The target is a DUF465 domain-containing protein from Sphingomonadales.

Target sequence: MSHTPHELVDLFPLATQKIHDLKQSDTHFATLADRYHMLNRHIHRIDTGIEAASDDRTEALKKERLSLLDAVSAALDHAPPSAS

Starting antibody Fv, numbered sequentially along each chain: VH: QVQLVQSGAEVKKPGASVKVSCKASGYNFNYAYMNWVRQAPGQGLEWMGDIFIEFGDPQYDKKFQGRVTMTRDTSISTAYMELSRLRSDDTAVYYCARRAPDPLAEFSIDVWGQGTTVTVSS VL: DIQMTQSPSFLSASVGDRVTITCRASQGIEDELAWYQQKPEKAPKRLIYAADNLDSGVPSRFSGSGSGTEFTLTISSLQPEDFATYYCQQYFFMSLTFGQGTKLEIK

A model of the two together, with the target as the first chain:
């Protein structure tokens, strides 16, 4: 498996530059994005059988990923447009 | 400055419980995992489990499942580890340790508390 | 469960020596391995993350290498303050695992 699904750039393809810029300028956003990527990597490892987890643990991780995604989405909606 | 400050040393009898606190400062407490690691005298480091601070959702190593409880109080930026039905071989230094996302370090433990010595003896 | 095995468990060396400590993972962990230094009665301190990246403030005599299942910590010229116990630790999985440690003593 060479591609992890559900990456932020896959979910927000028109905001790739905005995500990049915000990660460089906003520490809070960078923390949200970094946590999303790490959690998404672990969930992918569980889904593909590389990492073991109970069904309850997997569901909790997926709920956390959704919560982080909502926070990222809200941050993208309120951020100013990217500079040139 | 990121800092983890733990509660003081404890002396307990077998069968009792101990609750160690870990107060965090200098970062957003909610956006990290708090890990608990112990070290018996002359022995290596043993991971006990962690807790997702934002949701309060713990994960325990199987060795401690059923005896350990990890919680937090986000209003005072404090994590807790409670170990019940103590035995003499639970004598150890107990550490809290932060595991937070970092684009380069990719979620390693980066900050440790000073340790809390728990002695279990009759 | 993943095992992390360090070699050697004990090492006796002199100031100025080059020392090498090895860590082996029972499963592939890519480069998601950290090295910690612990002095007596102190908390561990991270030296290296992602197998080969020095943490801020760590002297350049420390270096790490490896990927997959085999990893190495090297101290190029041992100093008096380097006598400590060293632990490798995988963070590829959510459940963390430490090696058993390598105690480095003065000869």
């Amino acid at each position: 498996m060479s591609h992890t699904p559900h990456e932020l750039v896959d979910l927000f393809p028109l905001a790739t530059q905005k995500i990049h810029d915000l990660k460089q300028s906003d520490t809070h956003f960078a923390t949200l994005a970094d946590r999303y990527h790490m959690l998404n990597r672990h969930i992918h490892r569980i889904d593909t059988g590389i990492e073991a987890a109970s069904d309850d643990r997997t569901e909790a991780l997926k709920k956390e990923r959704l919560s982080l995604l909502d926070a990222v989405s809200a941050a993208l909606d309120h951020a100013p447009p990217s500079a040139s | 400055q990121v800092q983890l400050v733990q509660s003081g040393a404890e002396v307990k009898k077998p069968g009792a419980s101990v609750k160690v606190s870990c107060k965090a400062s200098g970062y957003n407490f909610n956006y990290a995992y708090m890990n608990w690691v112990r070290q018996a005298p002359g022995q290596g480091l043993e991971w006990m489990g962690d807790i997702f601070i934002e949701f309060g959702d713990p994960q325990y190593d199987k060795k401690f499942q059923g005896r350990v409880t990890m919680t937090r109080d986000t209003s005072i930026s404090t994590a807790y580890m409670e170990l019940s039905r103590l035995r003499s071989d639970d004598t150890a230094v107990y550490y809290c340790a932060r595991r937070a996302p970092d684009p380069l370090a990719e979620f390693s433990i980066d900050v440790w508390g000073q340790g809390t010595t728990v002695t279990v003896s009759s | 469960d993943i095992q992390m095995t360090q070699s050697p468990s004990f090492l006796s060396a002199s100031v100025g020596d080059r020392v090498t400590i090895t860590c082996r993972a029972s499963q592939g962990i890519e480069d998601e391995l950290a090295w910690y230094q612990q002095k007596p009665e102190k908390a561990p301190k991270r030296l290296i993350y992602a197998a080969d990246n020095l943490d801020s403030g760590v002297p350049s005599r420390f270096s790490g290498s490896g990927s997959g299942t085999e990893f190495t910590l090297t101290i190029s010229s041992l100093q008096p303050e380097d006598f400590a116990t060293y632990y490798c630790q995988q963070y590829f999985f959510m459940s963390l695992t430490f090696g058993q440690g390598t105690k480095l003593e003065i000869k």

All structures and outcomes here come from computational prediction, and none has been measured.

## Trial 1: heavy Tyr31Arg and Arg99Ser

Heavy Tyr31Arg adds a positive charge to CDR-H1, while heavy Arg99Ser removes one from CDR-H3. The starting design, the current lead, cannot be placed reliably on the target, so its contacts are unknown. The modelled interface deteriorates. The variant's placement is also uncertain, and neither edit can be blamed alone.

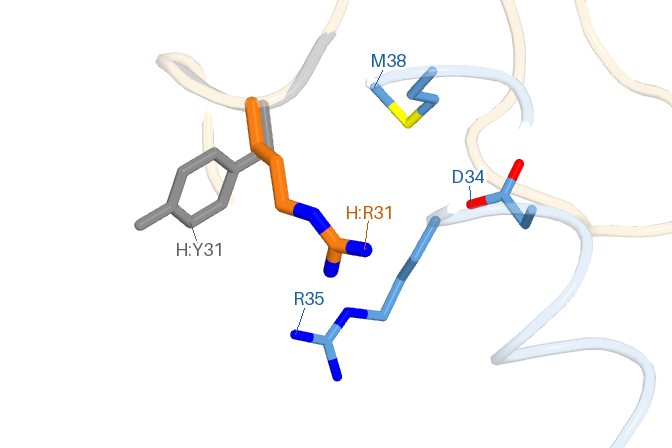
Heavy Tyr31Arg, with the old side chain in gray overlaid on the new pose, the new one in orange, and target Asp34, Arg35 and Met38 in blue. These views use one predicted model apiece and draw its polar contacts as dashes; some don't hold up in repeat predictions, and the text doesn't count them.

## Trial 2: light Tyr91Trp

Light Tyr91Trp enlarges an aromatic side chain in CDR-L3 and removes its hydroxyl. With this edit the modelled interface deteriorates. The larger ring may fit the loop poorly, though no dependable contacts show this.

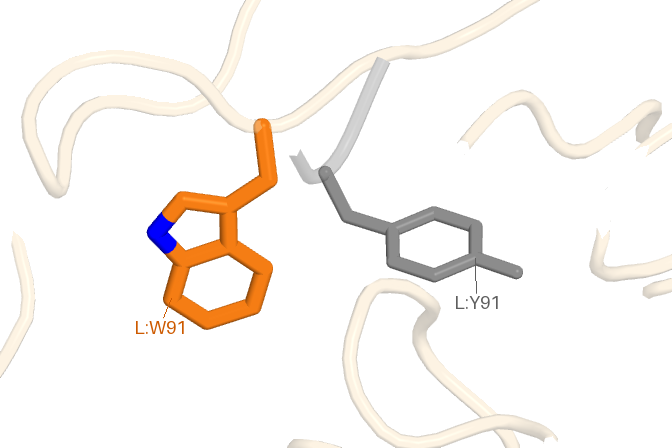
Light Tyr91Trp, with the old binder overlaid on the new pose and no target residue near enough to draw.

## Trial 3: heavy Tyr31Ser and light Glu32Lys

Heavy Tyr31Ser trades a ring for a small polar group, and light Glu32Lys reverses a charge in CDR-L1. The modelled interface deteriorates, and both are dropped. Either the lost ring or the reversed charge could be responsible.

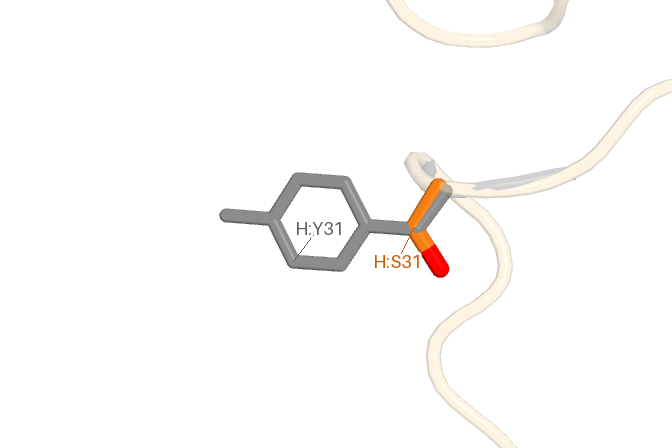
Heavy Tyr31Ser, with the old binder overlaid on the new pose and no target residue within drawing range.

## Trial 4: heavy Phe55Lys

In CDR-H2, heavy Phe55Lys replaces a hydrophobic ring with a flexible, positively charged chain. Here the modelled interface deteriorates. Lost packing surface is a plausible cause, but the pose is too uncertain to tell.

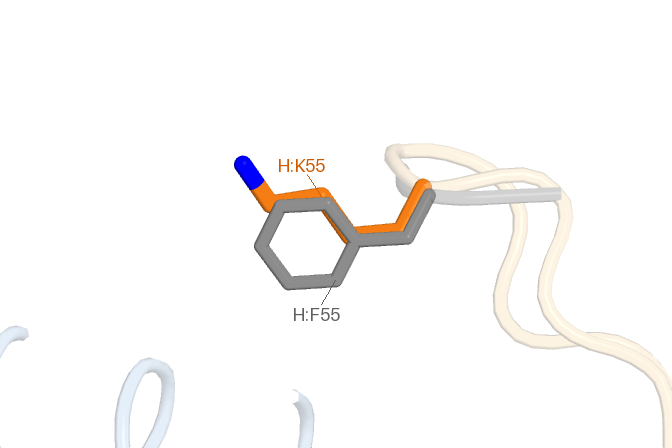
Heavy Phe55Lys, with the old binder overlaid on the new pose and no target residue close by.

## Trial 5: heavy Asp57Tyr

Heavy Asp57Tyr exchanges a small acid in CDR-H2 for a large neutral ring. The modelled interface is essentially unchanged, and the current lead keeps its aspartate. Similar results from such different residues suggest that this position matters little in this design.

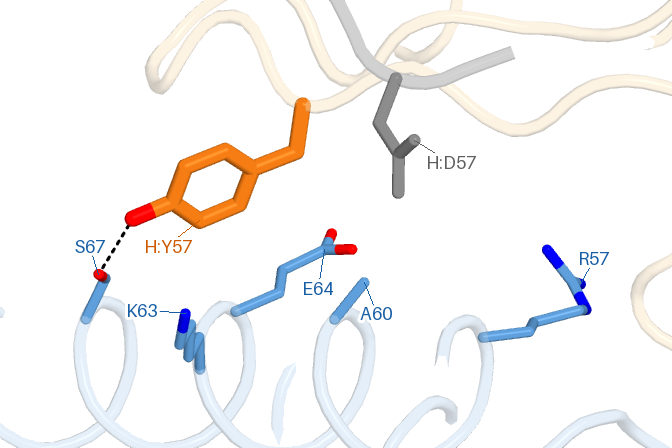
Heavy Asp57Tyr with target Arg57, Ala60, Lys63, Glu64 and Ser67.

## Trial 6: light Phe92Ser and Met94Val

Light Phe92Ser removes a ring from CDR-L3, and light Met94Val makes a nearby side chain shorter and branched. Under this pair the modelled interface deteriorates. Both reduce nonpolar surface, which may be the cost, but their effects cannot be separated.

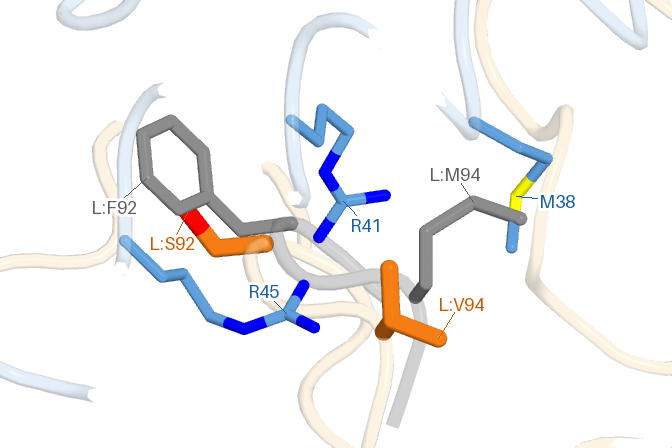
Light Phe92Ser and Met94Val with target Met38, Arg41 and Arg45, the old binder overlaid on the new pose.

## Trial 7: heavy Phe52Glu

Heavy Phe52Glu puts an acid in place of a CDR-H2 ring. The modelled interface deteriorates. A carboxylate is costly to bury without a partner, although no trustworthy pose shows whether that applies here.

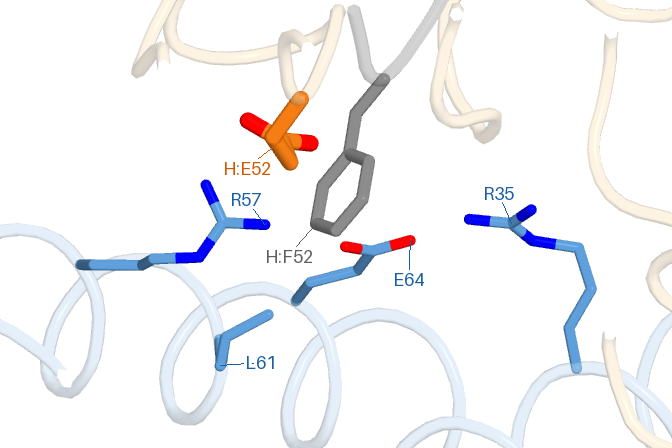
Heavy Phe52Glu with target Arg35, Arg57, Leu61 and Glu64.

## Trial 8: light Glu32Gln

Light Glu32Gln removes a negative charge while nearly preserving shape. Relative to the current lead, the modelled interface deteriorates. So conservative an edit suggests that the charge itself is useful, which also fits the result with lysine in trial 3.

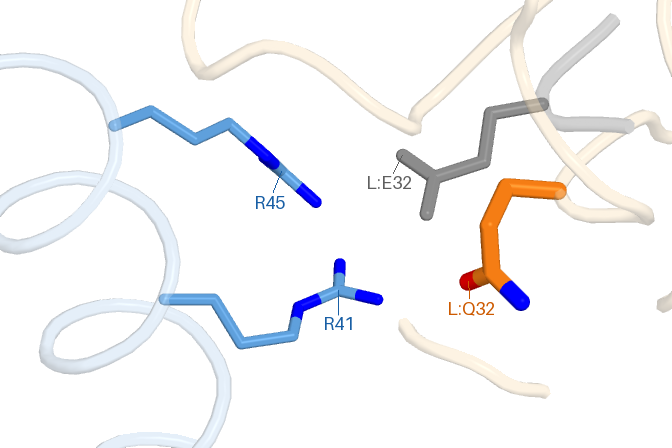
Light Glu32Gln with target Arg41 and Arg45.

## Trial 9: heavy Gln59Arg

Heavy Gln59Arg lengthens a CDR-H2 side chain and makes it positive. The modelled interface deteriorates, so glutamine stays. There are no reliable contacts to explain why.

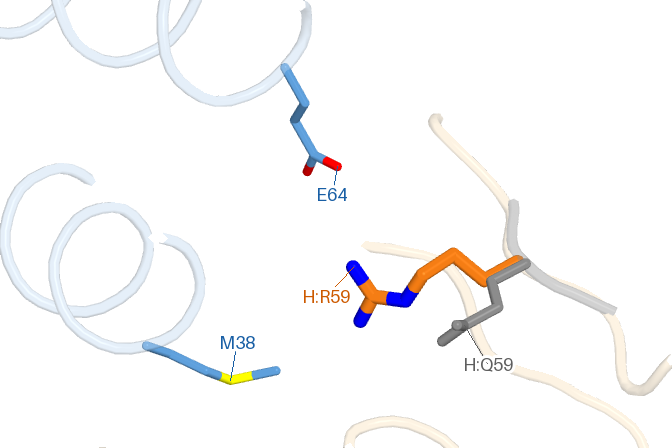
Heavy Gln59Arg with target Met38 and Glu64, the old binder overlaid on the new pose.

## Trial 10: light Met94Asn

Light Met94Asn swaps a long nonpolar side chain for a short amide. With only this residue changed, the modelled interface deteriorates. The position may need methionine's reach, its hydrophobicity or both.

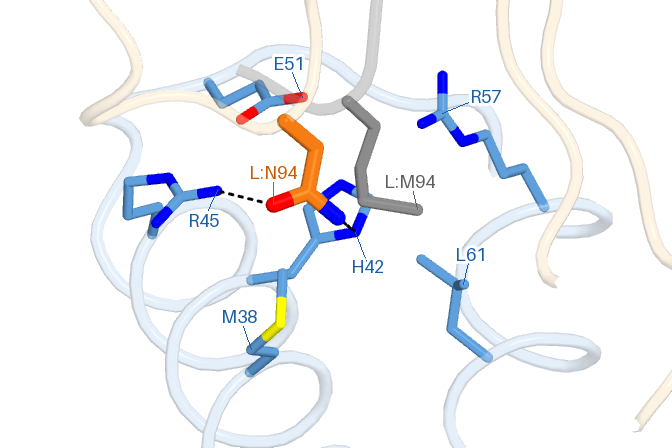
Light Met94Asn with target Met38, His42, Arg45, Glu51, Arg57 and Leu61.

## Trial 11: heavy Asp57Pro and light Met94Trp

Heavy Asp57Pro constrains the CDR-H2 backbone, while light Met94Trp brings a bulky ring into CDR-L3. The modelled interface deteriorates, leaving the starting design as the current lead. Backbone strain and crowding are both possible causes.

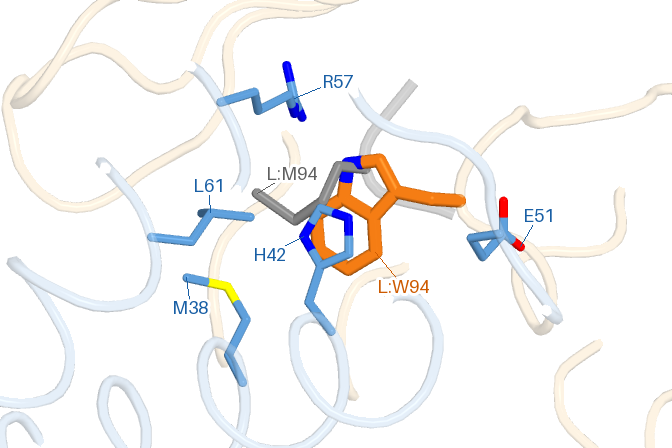
Light Met94Trp with target Met38, His42, Glu51, Arg57 and Leu61.

## Trial 12: heavy Pro58Thr and Pro103Gly

Heavy Pro58Thr and Pro103Gly replace prolines in CDR-H2 and CDR-H3, neither with known contacts. The modelled interface improves, and this variant becomes the current lead, carrying both edits forward.

The pose is now clear enough to read. Heavy Thr58 grazes target Ser54 and Arg57, and heavy Gly103 just reaches target Asp34. Such faint contacts hardly explain the gain. Because proline restricts backbone angles, its removal may let a loop settle against the target, though which edit matters is unresolved.

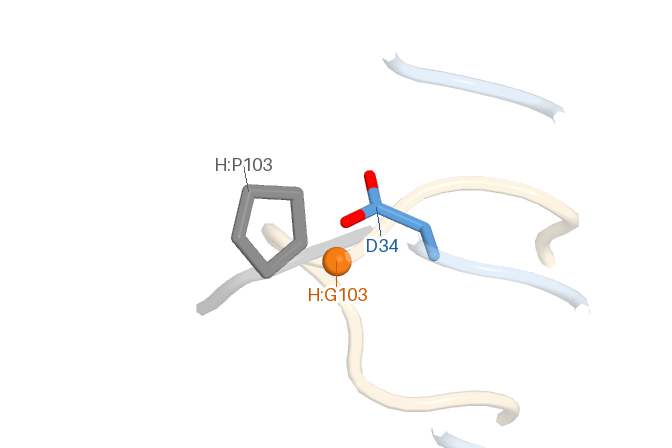
Heavy Pro103Gly with target Asp34.

## Trial 13: light Met94Ile

Light Met94Ile keeps the side chain hydrophobic but branches it near the backbone. In the current lead, the methionine rests against target His42 and Leu61 and shares a backbone hydrogen bond with target Glu51. The modelled interface deteriorates sharply.

The variant can no longer be placed with confidence. Designs with valine, asparagine or tryptophan here also fare poorly, suggesting that methionine's long, flexible, unbranched shape matters beyond hydrophobicity alone.

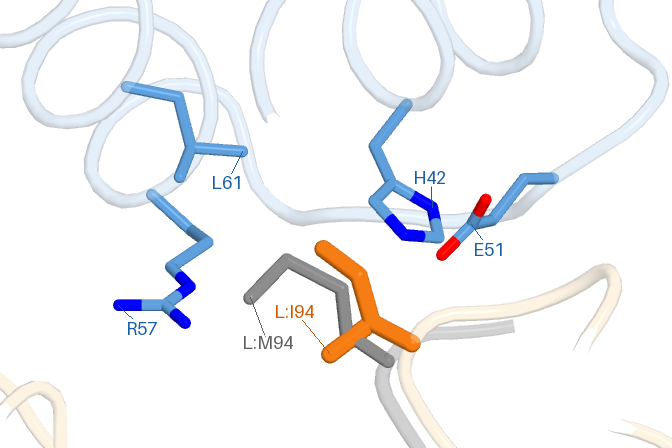
Light Met94Ile with target His42, Glu51, Arg57 and Leu61.

## Trial 14: heavy Phe107Thr and light Phe92Ile

Heavy Phe107Thr and light Phe92Ile each exchange a ring for a smaller branched side chain. Heavy Phe107 lies against target Met38, while light Phe92 packs against target Arg45 and shares a backbone hydrogen bond with it. The modelled interface deteriorates by a wide margin.

No dependable pose remains. Flat rings pack well along methionine and arginine side chains, and the replacements probably cover them less well, but either edit could account for most of the loss.

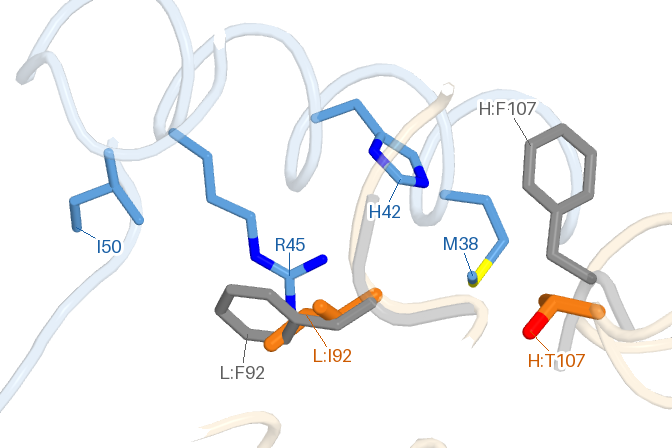
Light Phe92Ile and heavy Phe107Thr overlaid on the earlier pose, with target Met38, His42, Arg45 and Ile50.

## Trial 15: heavy Pro101Gln

Heavy Pro101Gln places a polar side chain in CDR-H3, where the proline only brushes target Thr31 and Arg35. The modelled interface improves greatly, and the edit joins the current lead.

Heavy Gln101 lies along target Arg35 and hydrogen-bonds to it. The pose also shifts: heavy Asn28 and Asn30 gain backbone hydrogen bonds with that arginine, and heavy Tyr31 now packs against target Leu32. Meanwhile, heavy Asp57 loses its salt bridge and backbone hydrogen bond with target Arg57, and its packing against target Ala60.

Glutamine's amide suits arginine's hydrogen-bond donors, and removing proline may also free the loop. The new contacts around target Arg35 appear to outweigh those lost.

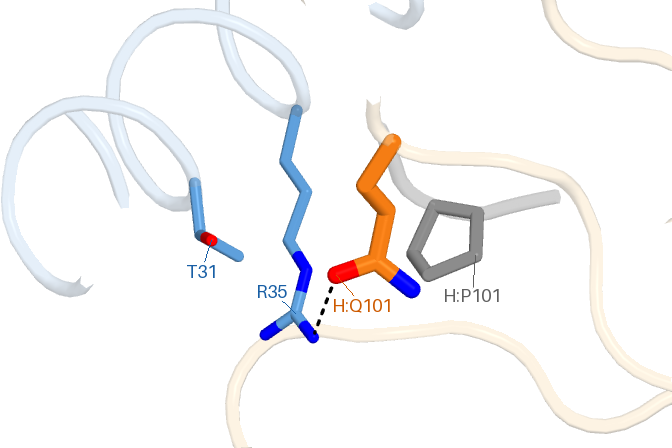
Heavy Pro101Gln with target Thr31 and Arg35.

## The resulting design

The best design overall comes from trial 15 and carries heavy Pro58Thr, Pro101Gln and Pro103Gly: VH: QVQLVQSGAEVKKPGASVKVSCKASGYNFNYAYMNWVRQAPGQGLEWMGDIFIEFGDTQYDKKFQGRVTMTRDTSISTAYMELSRLRSDDTAVYYCARRAQDGLAEFSIDVWGQGTTVTVSS VL: DIQMTQSPSFLSASVGDRVTITCRASQGIEDELAWYQQKPEKAPKRLIYAADNLDSGVPSRFSGSGSGTEFTLTISSLQPEDFATYYCQQYFFMSLTFGQGTKLEIK

Its modelled interface is far better than the starting design's, although the prediction is only moderately confident.

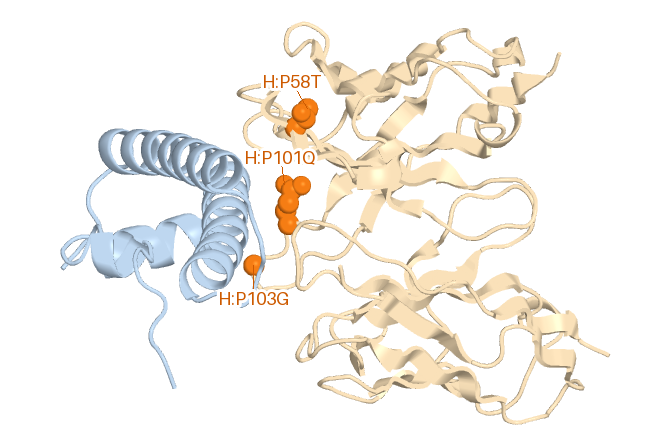
The final complex, with the target pale blue, the binder pale orange and side chains that differ from the start as orange spheres.

## What this target wants

On this largely helical site, the predictions favor hydrogen-bond partners around target Arg35, supplied by heavy Gln101, Asn28 and Asn30. They also appear to favor a less constrained CDR-H3, where heavy Gly103 ends up in a backbone hydrogen bond with target Asp34. Of the retained edits, however, only heavy Pro101Gln is tested alone.

In the light chain, they favor an acid at position 32, where glutamate forms salt bridges with target Arg41 and Arg45, and methionine at position 94, against target His42 and Leu61.

Aromatic side chains supply much of the modelled packing. Heavy Phe52 and Phe55 lie against target Glu64, with the latter also reaching Lys63 and Ser67. Heavy Tyr31 meets target Leu32, Ser67, Leu68 and Ala71; heavy Phe107 covers target Asp34, His37 and Met38; and light Phe92 contacts target Arg45 and Ile50. Those last three rings are changed only in paired edits, as is heavy Arg99, which hydrogen-bonds to target His42.

The predictions argue against shrinking these rings or replacing them with charges, neutralizing light Glu32, putting branched, polar or bulky residues at light 94, and keeping proline at heavy 101. They also disfavor tryptophan at light 91 and arginine at heavy 59, where neutral glutamine sits against positively charged target Arg57.